Biochemist: The target is a carrier domain-containing protein from Acidithiobacillus thiooxidans.

Target sequence: MSYPKTSKLPVVPKAGNSIRRRIGHMLAGFGFQDAPDWPEAHPVDLEALQLVELSLNIEAEFDVDFRDDLIPPHPNLGDFVDMVEAALRQTTVDRQDKRRDMRSY

Starting binder sequence: SRIERLLRRQAGNRREVVRKVRRLAEAYARRGPGAPPFSPEERRRLLELLEAYEEGAEILARRDPEDPEVRDALRTVRRLVEDLRRQ

Predicted structure:
Amino acid sequence: MSYPKTSKLPVVPKAGNSIRRRIGHMLAGFGFQDAPDWPEAHPVDLEALQLVELSLNIEAEFDVDFRDDLIPPHPNLGDFVDMVEAALRQTTVDRQDKRRDMRSY
Amino acid sequence: SRIERLLRRQAGNRREVVRKVRRLAEAYARRGPGAPPFSPEERRRLLELLEAYEEGAEILARRDPEDPEVRDALRTVRRLVEDLRRQ
């Protein structure tokens, strides 16, 4: 296998980069063609309707609950990545807790 | 597809459909009557999303036709779709 299986390699935050690019592709659909290449510090300057629309696309793409009412004022792309990562962690914890509850025999 | 995933999330989830339609309606209303018209691409994208929620609301309304919040959500999203098509 060409990908590392060893503990010697640095941990690459691939999930964060994948999430950033996937949100960037959604933003490209709003007319921001370069958004898949934006750094996390890049501002996301959307009107209210576009923010709601983005949040719904995020929920569909990542299969998470995404609280568009919690988006900070003047958000950057990293704010969305952080919120998606947190939502994914909560979903994973809920699944693991449910599995452990069912298998605690 | 994105639309199929959205419909799967909405299936049987009354609270989510009612809440999301309300959020969309509120944001749409903030534009007001003097806002510039949506571009053709913006209109197409929004219609795709609103039509997905219309389908979700229709499914819920078939399951529980007497639910006043579901009926209101369905009426609301239908109005948004029609208004957007006229632009």

Structural biologist: All the structures and binding effects here come from computation, not measurement.

Biochemist: The binder's Asp72, in helix 4, has no steady contact with the target. Is predicted binding tighter or looser after changing Asp72 to Glu?

Structural biologist: Neither, really. Glu72 also makes no lasting contact and keeps the same charge, so the starting design remains the running best.

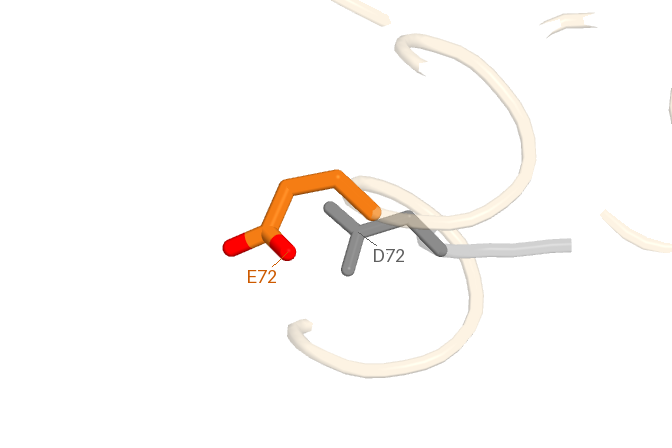
Asp72 to Glu, with the old side chain gray and the new one orange; target residues, blue in close-ups, are too distant to appear. In every panel, a dashed line is a polar contact in that particular model; only those that persist from model to model count as bonds in the text.

Biochemist: Leu24, in the binder's helix 2, rests against target Val52 and Leu56. Tell me plainly whether Leu24 to Tyr helps or harms predicted binding.

Structural biologist: It harms it. Tyr24 keeps both contacts and adds target Leu49, but a bulky ring with a polar hydroxyl may fit this hydrophobic patch less well. Leucine stays.

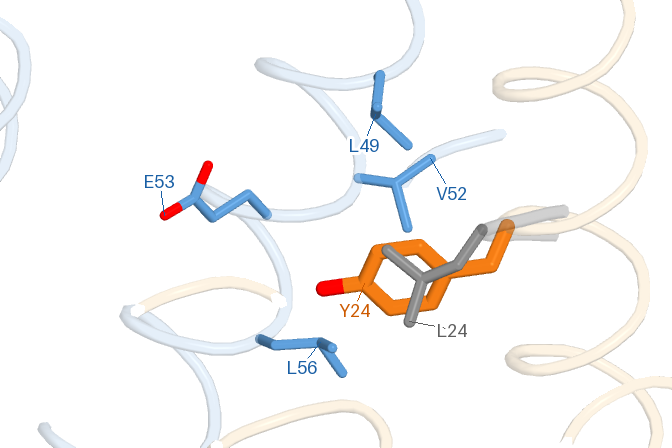
Leu24 to Tyr, with target Leu49, Val52, Glu53 and Leu56.

Biochemist: The binder's Glu16, in helix 2, lies near target Glu59 and Asp65, while its Pro68, in helix 4, makes no steady contact. With Glu16 to Ile and Pro68 to Glu, does the modelled binder hold on as well as before?

Structural biologist: Yes, and even better. Neither new residue engages the target, but removing a negative charge near two acids probably relieves repulsion. Binder Arg2 also gains a salt bridge to target Glu61, while binder Arg9 loses one to target Glu59. I cannot credit either replacement alone, and both enter the running best.

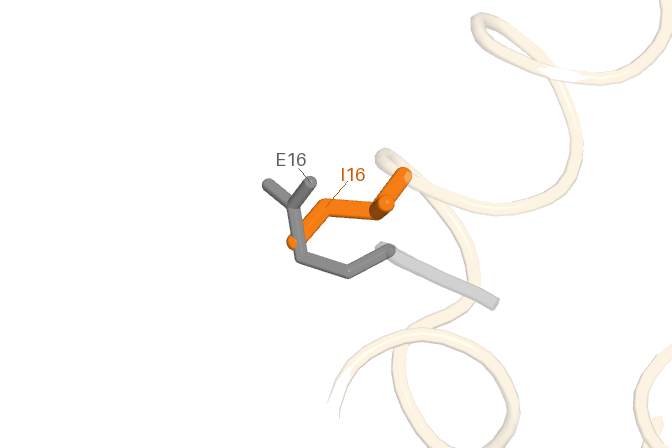
Glu16 to Ile, with no target residue near enough to draw.

Biochemist: Binder Arg2, in helix 1, touches target Ala60 and pairs with Glu61. Binder Arg23, in helix 2, pairs with target Asp68 and touches Asp69. My colleague expects Arg2 to Ser with Arg23 to Tyr to bind more poorly than the running best. Is that true?

Structural biologist: The prediction agrees with your colleague. Ser2 loses contact, and Tyr23 lies against target Val52, Asp68 and Asp69 without a charge to offer. Losing two salt bridges probably outweighs that packing, so both arginines stay.

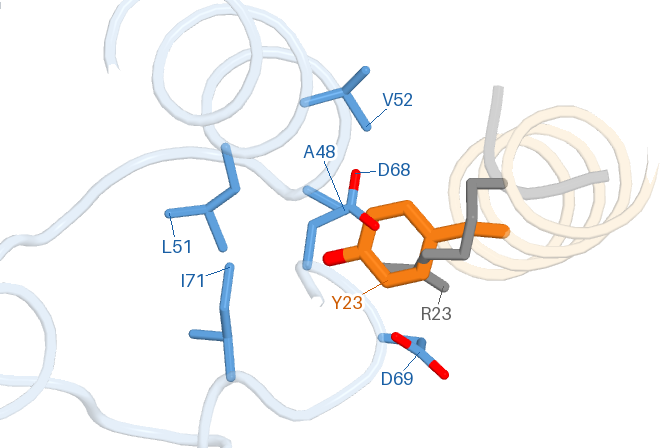
Arg23 to Tyr, with nearby target residues including Val52, Asp68 and Asp69.

Biochemist: Leu6, in the binder's helix 1, contacts target Leu56, Glu59 and Ala60, and binder Arg23 pairs with target Asp68. How do Leu6 to Arg and Arg23 to Glu together alter the interaction?

Structural biologist: It is predicted to be greatly diminished. Arg6 finds no steady partner, and Glu23 puts a negative charge beside target Asp68. Lost packing and new repulsion could both contribute, and neither replacement is kept.

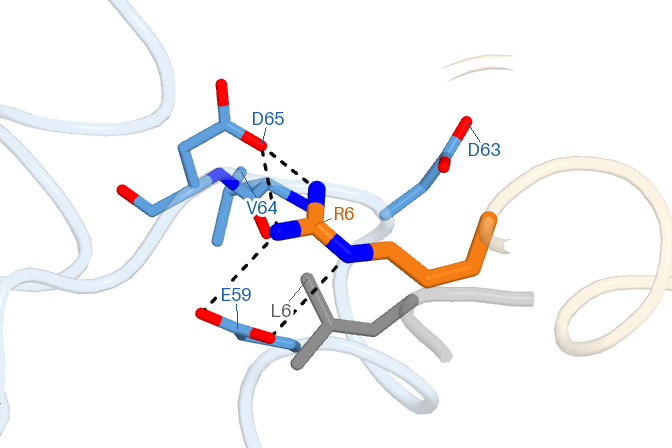
Leu6 to Arg, the old binder overlaid on the new pose, with target Glu59, Asp63, Val64 and Asp65.

Biochemist: Binder Lys20, in helix 2, forms salt bridges with target Glu59 and Asp68, and Phe38, in a binder loop, touches target Leu49. Tighter or looser after Lys20 to Leu and Phe38 to Leu?

Structural biologist: Much looser, by prediction. No reliable bound arrangement emerges, so I cannot describe new contacts. Leucine can neither pair with acids nor match a ring's broad surface, and either loss might matter. The pair is dropped.

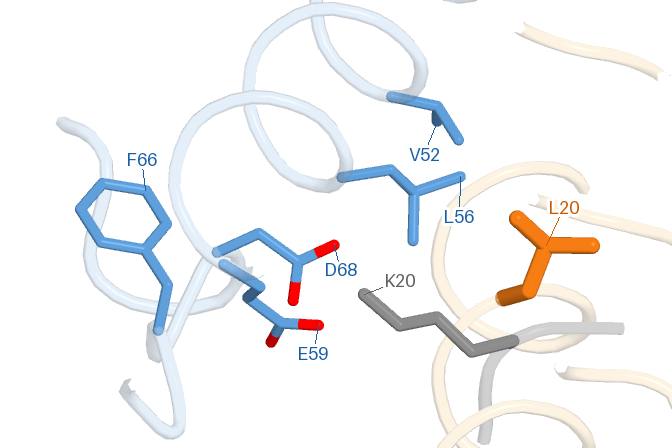
Lys20 to Leu, with target Val52, Leu56, Glu59, Phe66 and Asp68.

Biochemist: In the binder's helix 2, Ala27 sits against target Ala48 and Leu49, and Arg31 pairs with target Glu47. Does Ala27 to Trp with Arg31 to Val help or harm?

Structural biologist: It harms predicted binding badly. Trp27 adds target Val52 to its contacts, but Val31 loses the salt bridge and the binder shifts, pulling its Phe38 off target Leu49. Tryptophan may be too large here, though its effect is not isolated. Neither is kept.

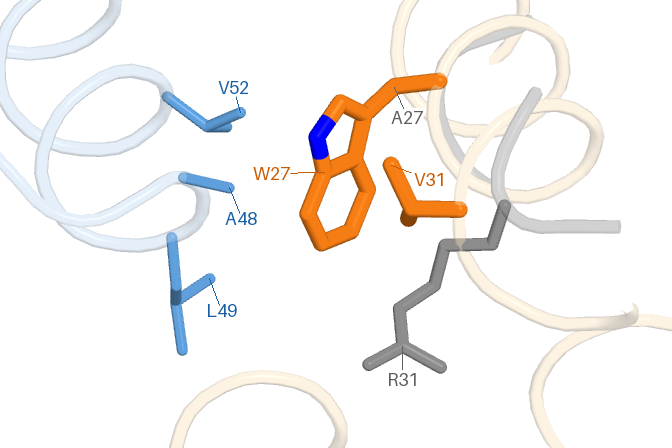
Ala27 to Trp and Arg31 to Val, the old binder overlaid on the new pose, with target Ala48, Leu49 and Val52.

Biochemist: Leu46, in the binder's helix 3, touches target Leu49. Does the Leu46 to Arg variant still hold on as well?

Structural biologist: No, it is predicted to hold far less well, although Arg46 still reaches target Leu49 and gains a salt bridge to Glu53. Placing a charge against a hydrophobic side chain probably costs more than the bridge returns. Leucine stays.

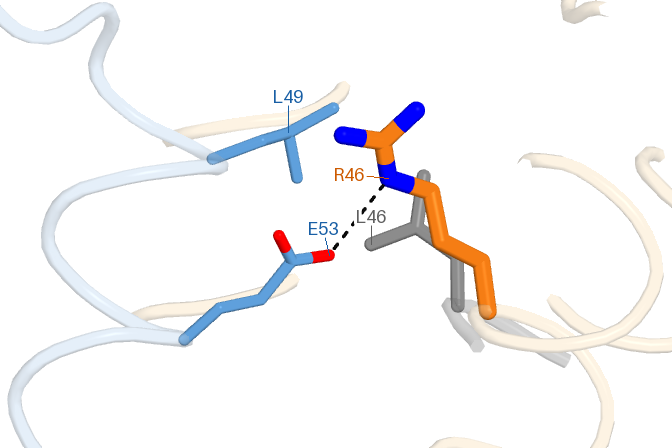
Leu46 to Arg, with target Leu49 and Glu53.

Biochemist: Binder Arg19, in helix 2, sits near the like charge of target Arg67. My colleague thinks Arg19 to Asp binds more poorly than the running best. What is your opinion?

Structural biologist: Poorer binding is indeed predicted. The repulsion goes, but Asp19 gains no steady partner, and the contacts of binder helix 1 rearrange. Target Arg67 lies among Asp65, Asp68 and Asp69, so the wider surroundings probably favor a positive charge. Arginine stays.

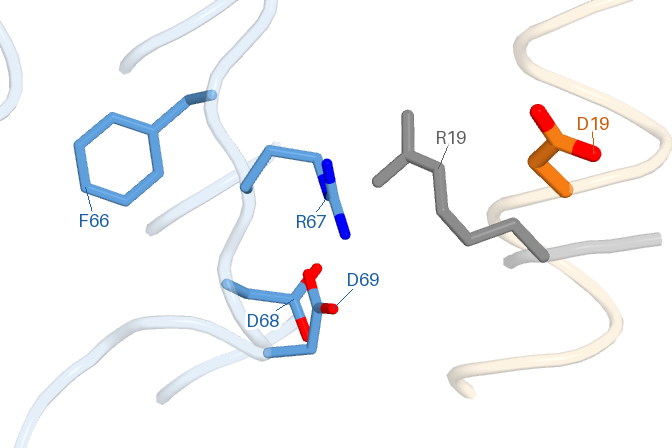
Arg19 to Asp, with target Phe66, Arg67, Asp68 and Asp69.

Biochemist: Binder Leu6 lies against target Leu56, Glu59 and Ala60, while Gly56, in binder helix 3, has no steady contact. State how Leu6 to Phe with Gly56 to Ala alters the interaction.

Structural biologist: The computed interaction is much weaker. Phe6 touches target Glu59, Ala60 and Asp63 but leaves Leu56, and binder Ala56 makes no lasting contact. Both designs that replace Leu6 lose its contact with target Leu56, which may matter, but each carries a second change. These two are discarded.

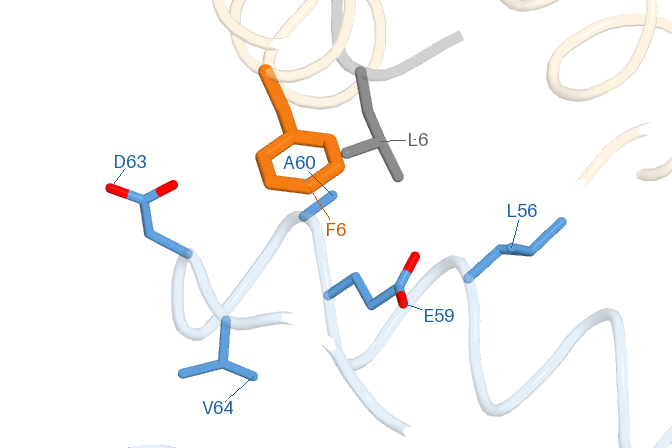
Leu6 to Phe, with target Leu56, Glu59, Ala60, Asp63 and Val64.

Biochemist: Gln10, in binder helix 1, hydrogen-bonds to target Glu59, and Tyr28, in binder helix 2, grazes target Leu49. Tighter or looser after Gln10 to Glu and Tyr28 to Met?

Structural biologist: Far looser, in the prediction. Met28 settles against target Leu49, but Glu10 trades the hydrogen bond for repulsion from target Glu59, and binder Leu6 loses target Leu56. I suspect the added acid, without proof. Neither carries forward.

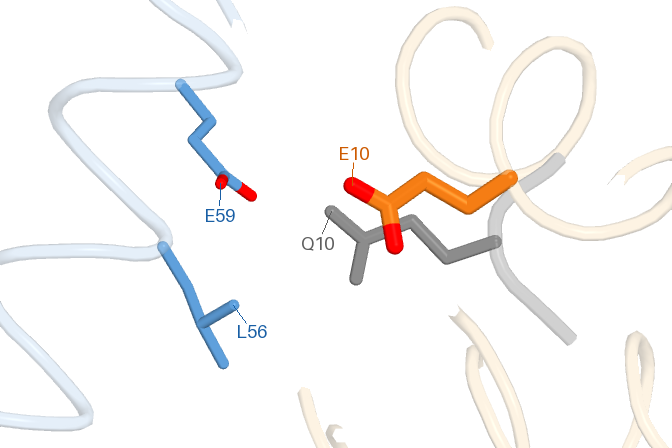
Gln10 to Glu, with target Leu56 and Glu59.

Biochemist: In binder helix 3, Arg45 pairs with target Glu53, and Tyr53 just brushes target Leu56. Plainly, does Arg45 to Met with Tyr53 to Phe help or harm?

Structural biologist: It does severe harm to predicted binding, leaving no trustworthy model of the complex. A charge and a hydroxyl disappear together, so this design cannot apportion the loss. Both replacements are set aside.

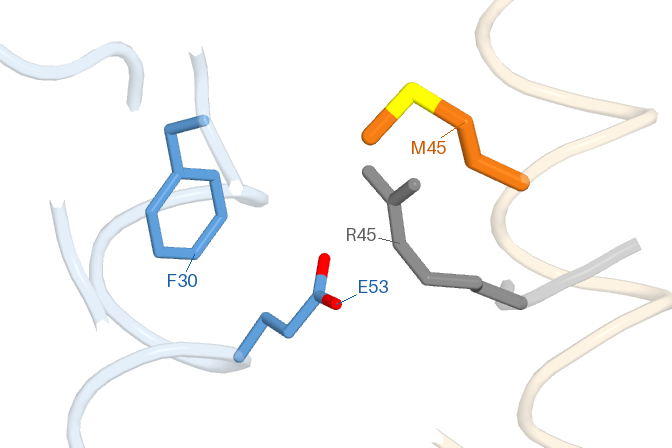
Arg45 to Met, with target Phe30 and Glu53.

Biochemist: Leu60, also in binder helix 3, has no steady target contact. Does the Leu60 to Ala variant hold on as well as before?

Structural biologist: Yes, and it is predicted to hold better. Ala60 makes no contact itself. Binder Arg30 now meets target Ala48 and binder Tyr53 meets target Leu56, while a few contacts fade, including binder Leu24 with target Val52. The smaller side chain may let the helices settle differently, but the contacts give no clear explanation. It joins the running best.

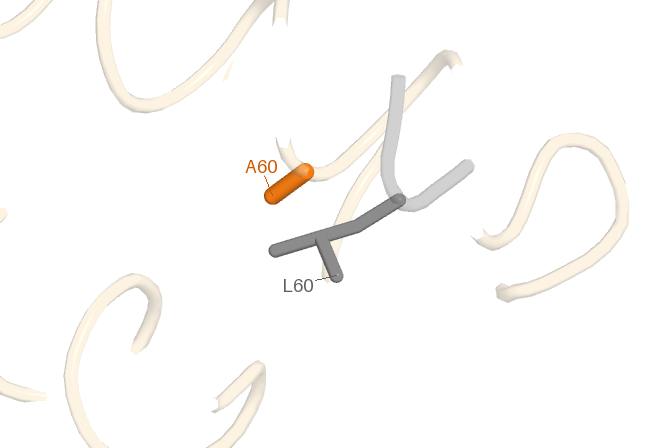
Leu60 to Ala, with no target residue within drawing range.

Biochemist: Binder Arg45 now lies against target Phe30 while pairing with Glu53. Is my colleague right that Arg45 to Met alone binds more poorly than the running best?

Structural biologist: Yes, as modelled. Met45 touches target Glu53, but the salt bridge and the Phe30 contact are gone. This site seems to need both length and positive charge, so arginine stays.

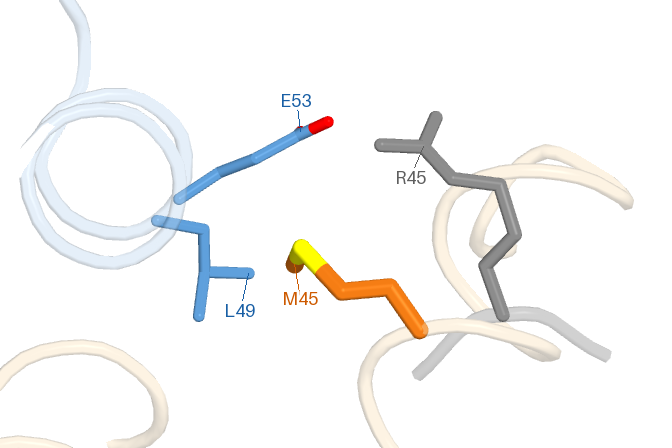
Arg45 to Met, the old binder overlaid on the new pose, with target Leu49 and Glu53.

Biochemist: Binder Tyr28 now rests on target Leu49. How does Tyr28 to Leu alter the interaction?

Structural biologist: It leaves the predicted interaction essentially unaltered. Leu28 makes the same contact, suggesting that hydrophobic surface is enough here. With no gain, the running best keeps tyrosine.

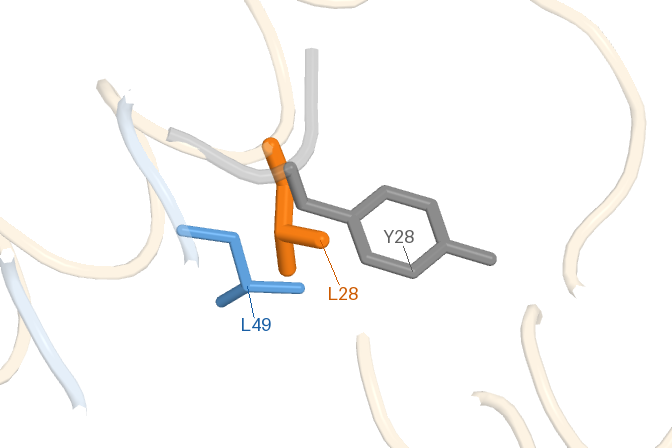
Tyr28 to Leu, with target Leu49.

Biochemist: Binder Tyr53 leans on target Leu56. Tighter or looser after Tyr53 to Gly?

Structural biologist: Much looser is the prediction, with no dependable docking position. Glycine removes the whole side chain and tends to destabilize helices, and either effect could contribute. Tyrosine stays.

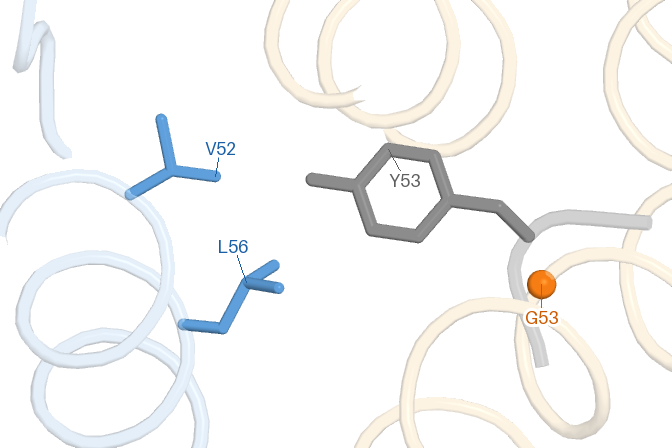
Tyr53 to Gly, with target Val52 and Leu56.

Biochemist: Binder Gln10 now only skims target Glu59, and Leu49, in binder helix 3, lightly touches target Glu53 and Leu56. Does Gln10 to Asn with Leu49 to Met help or harm?

Structural biologist: It greatly harms computed binding. Met49 lies more fully against both partners, while the shorter Asn10 loses contact. Other contacts come and go without clearly explaining the drop, and neither replacement is retained.

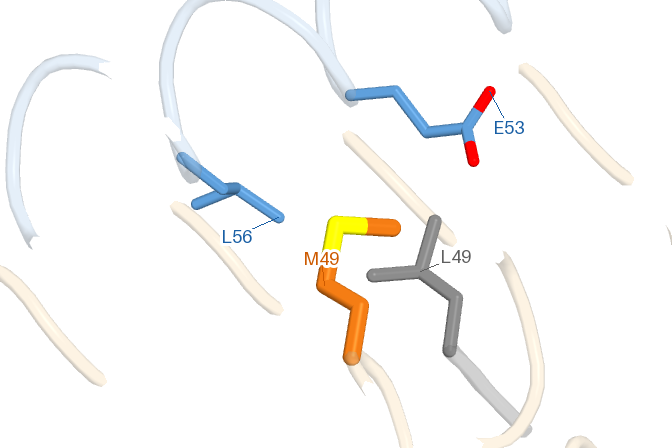
Leu49 to Met, with target Glu53 and Leu56.

Biochemist: Take binder Tyr53 again, against target Leu56. With Tyr53 to Phe alone, does the binder hold on as well?

Structural biologist: No, it is expected to hold far less well, although Phe53 keeps that contact. The hydroxyl evidently matters in the model, but the contacts do not show why. This replacement may also account for much of the loss when it accompanied Arg45 to Met. Tyrosine stays.

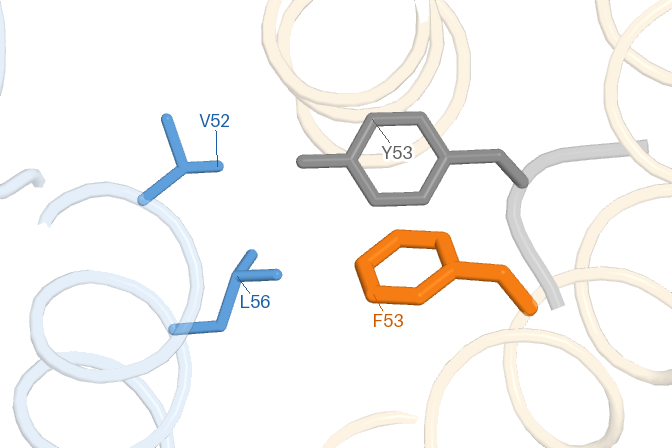
Tyr53 to Phe, with target Val52 and Leu56.

Biochemist: Which design is best overall?

Structural biologist: The one carrying Glu16 to Ile, Pro68 to Glu and Leu60 to Ala. It is predicted to bind far better than the start, with a confidently modelled interface.

Its sequence is: SRIERLLRRQAGNRRIVVRKVRRLAEAYARRGPGAPPFSPEERRRLLELLEAYEEGAEIAARRDPEDEEVRDALRTVRRLVEDLRRQ

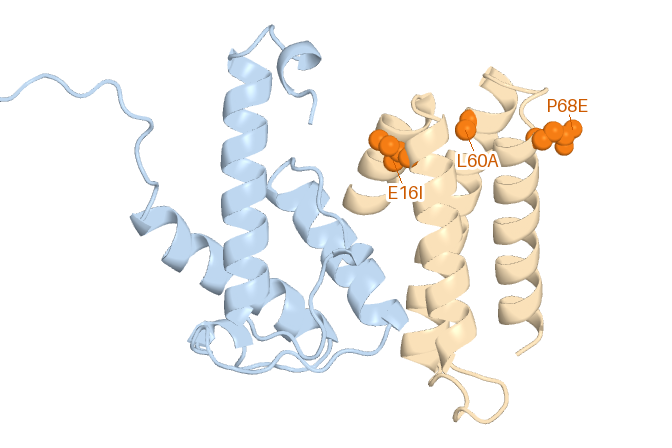
The final complex, with the target pale blue, the binder pale orange and the changed side chains as orange spheres.

Biochemist: What does this target want from a binder?

Structural biologist: The predictions favor close-fitting hydrophobic contacts bordered by positive charge. Binder Ile3, Leu6 and Tyr53 cover target Leu56, while binder Ala27, Tyr28, Phe38 and Leu46 surround target Leu49. Single replacements support leucine at binder positions 24 and 46 and tyrosine specifically at 53, while 28 also accepts leucine. Position 27 probably needs to stay small, and alanine beats leucine at 60, away from the interface.

Around that core, binder Arg2, Arg19, Lys20, Arg23, Arg31 and Arg45 pair with target Glu61, Asp65, Glu59, Asp68, Glu47 and Glu53, respectively. Only Arg19 and Arg45 are tested singly, so the case for the others is less certain.

The predictions argue against acids facing the target's acidic rim, as at binder positions 10, 16, 19 and 23, and against extra bulk or charge on its hydrophobic patch, even when that adds a contact or a salt bridge.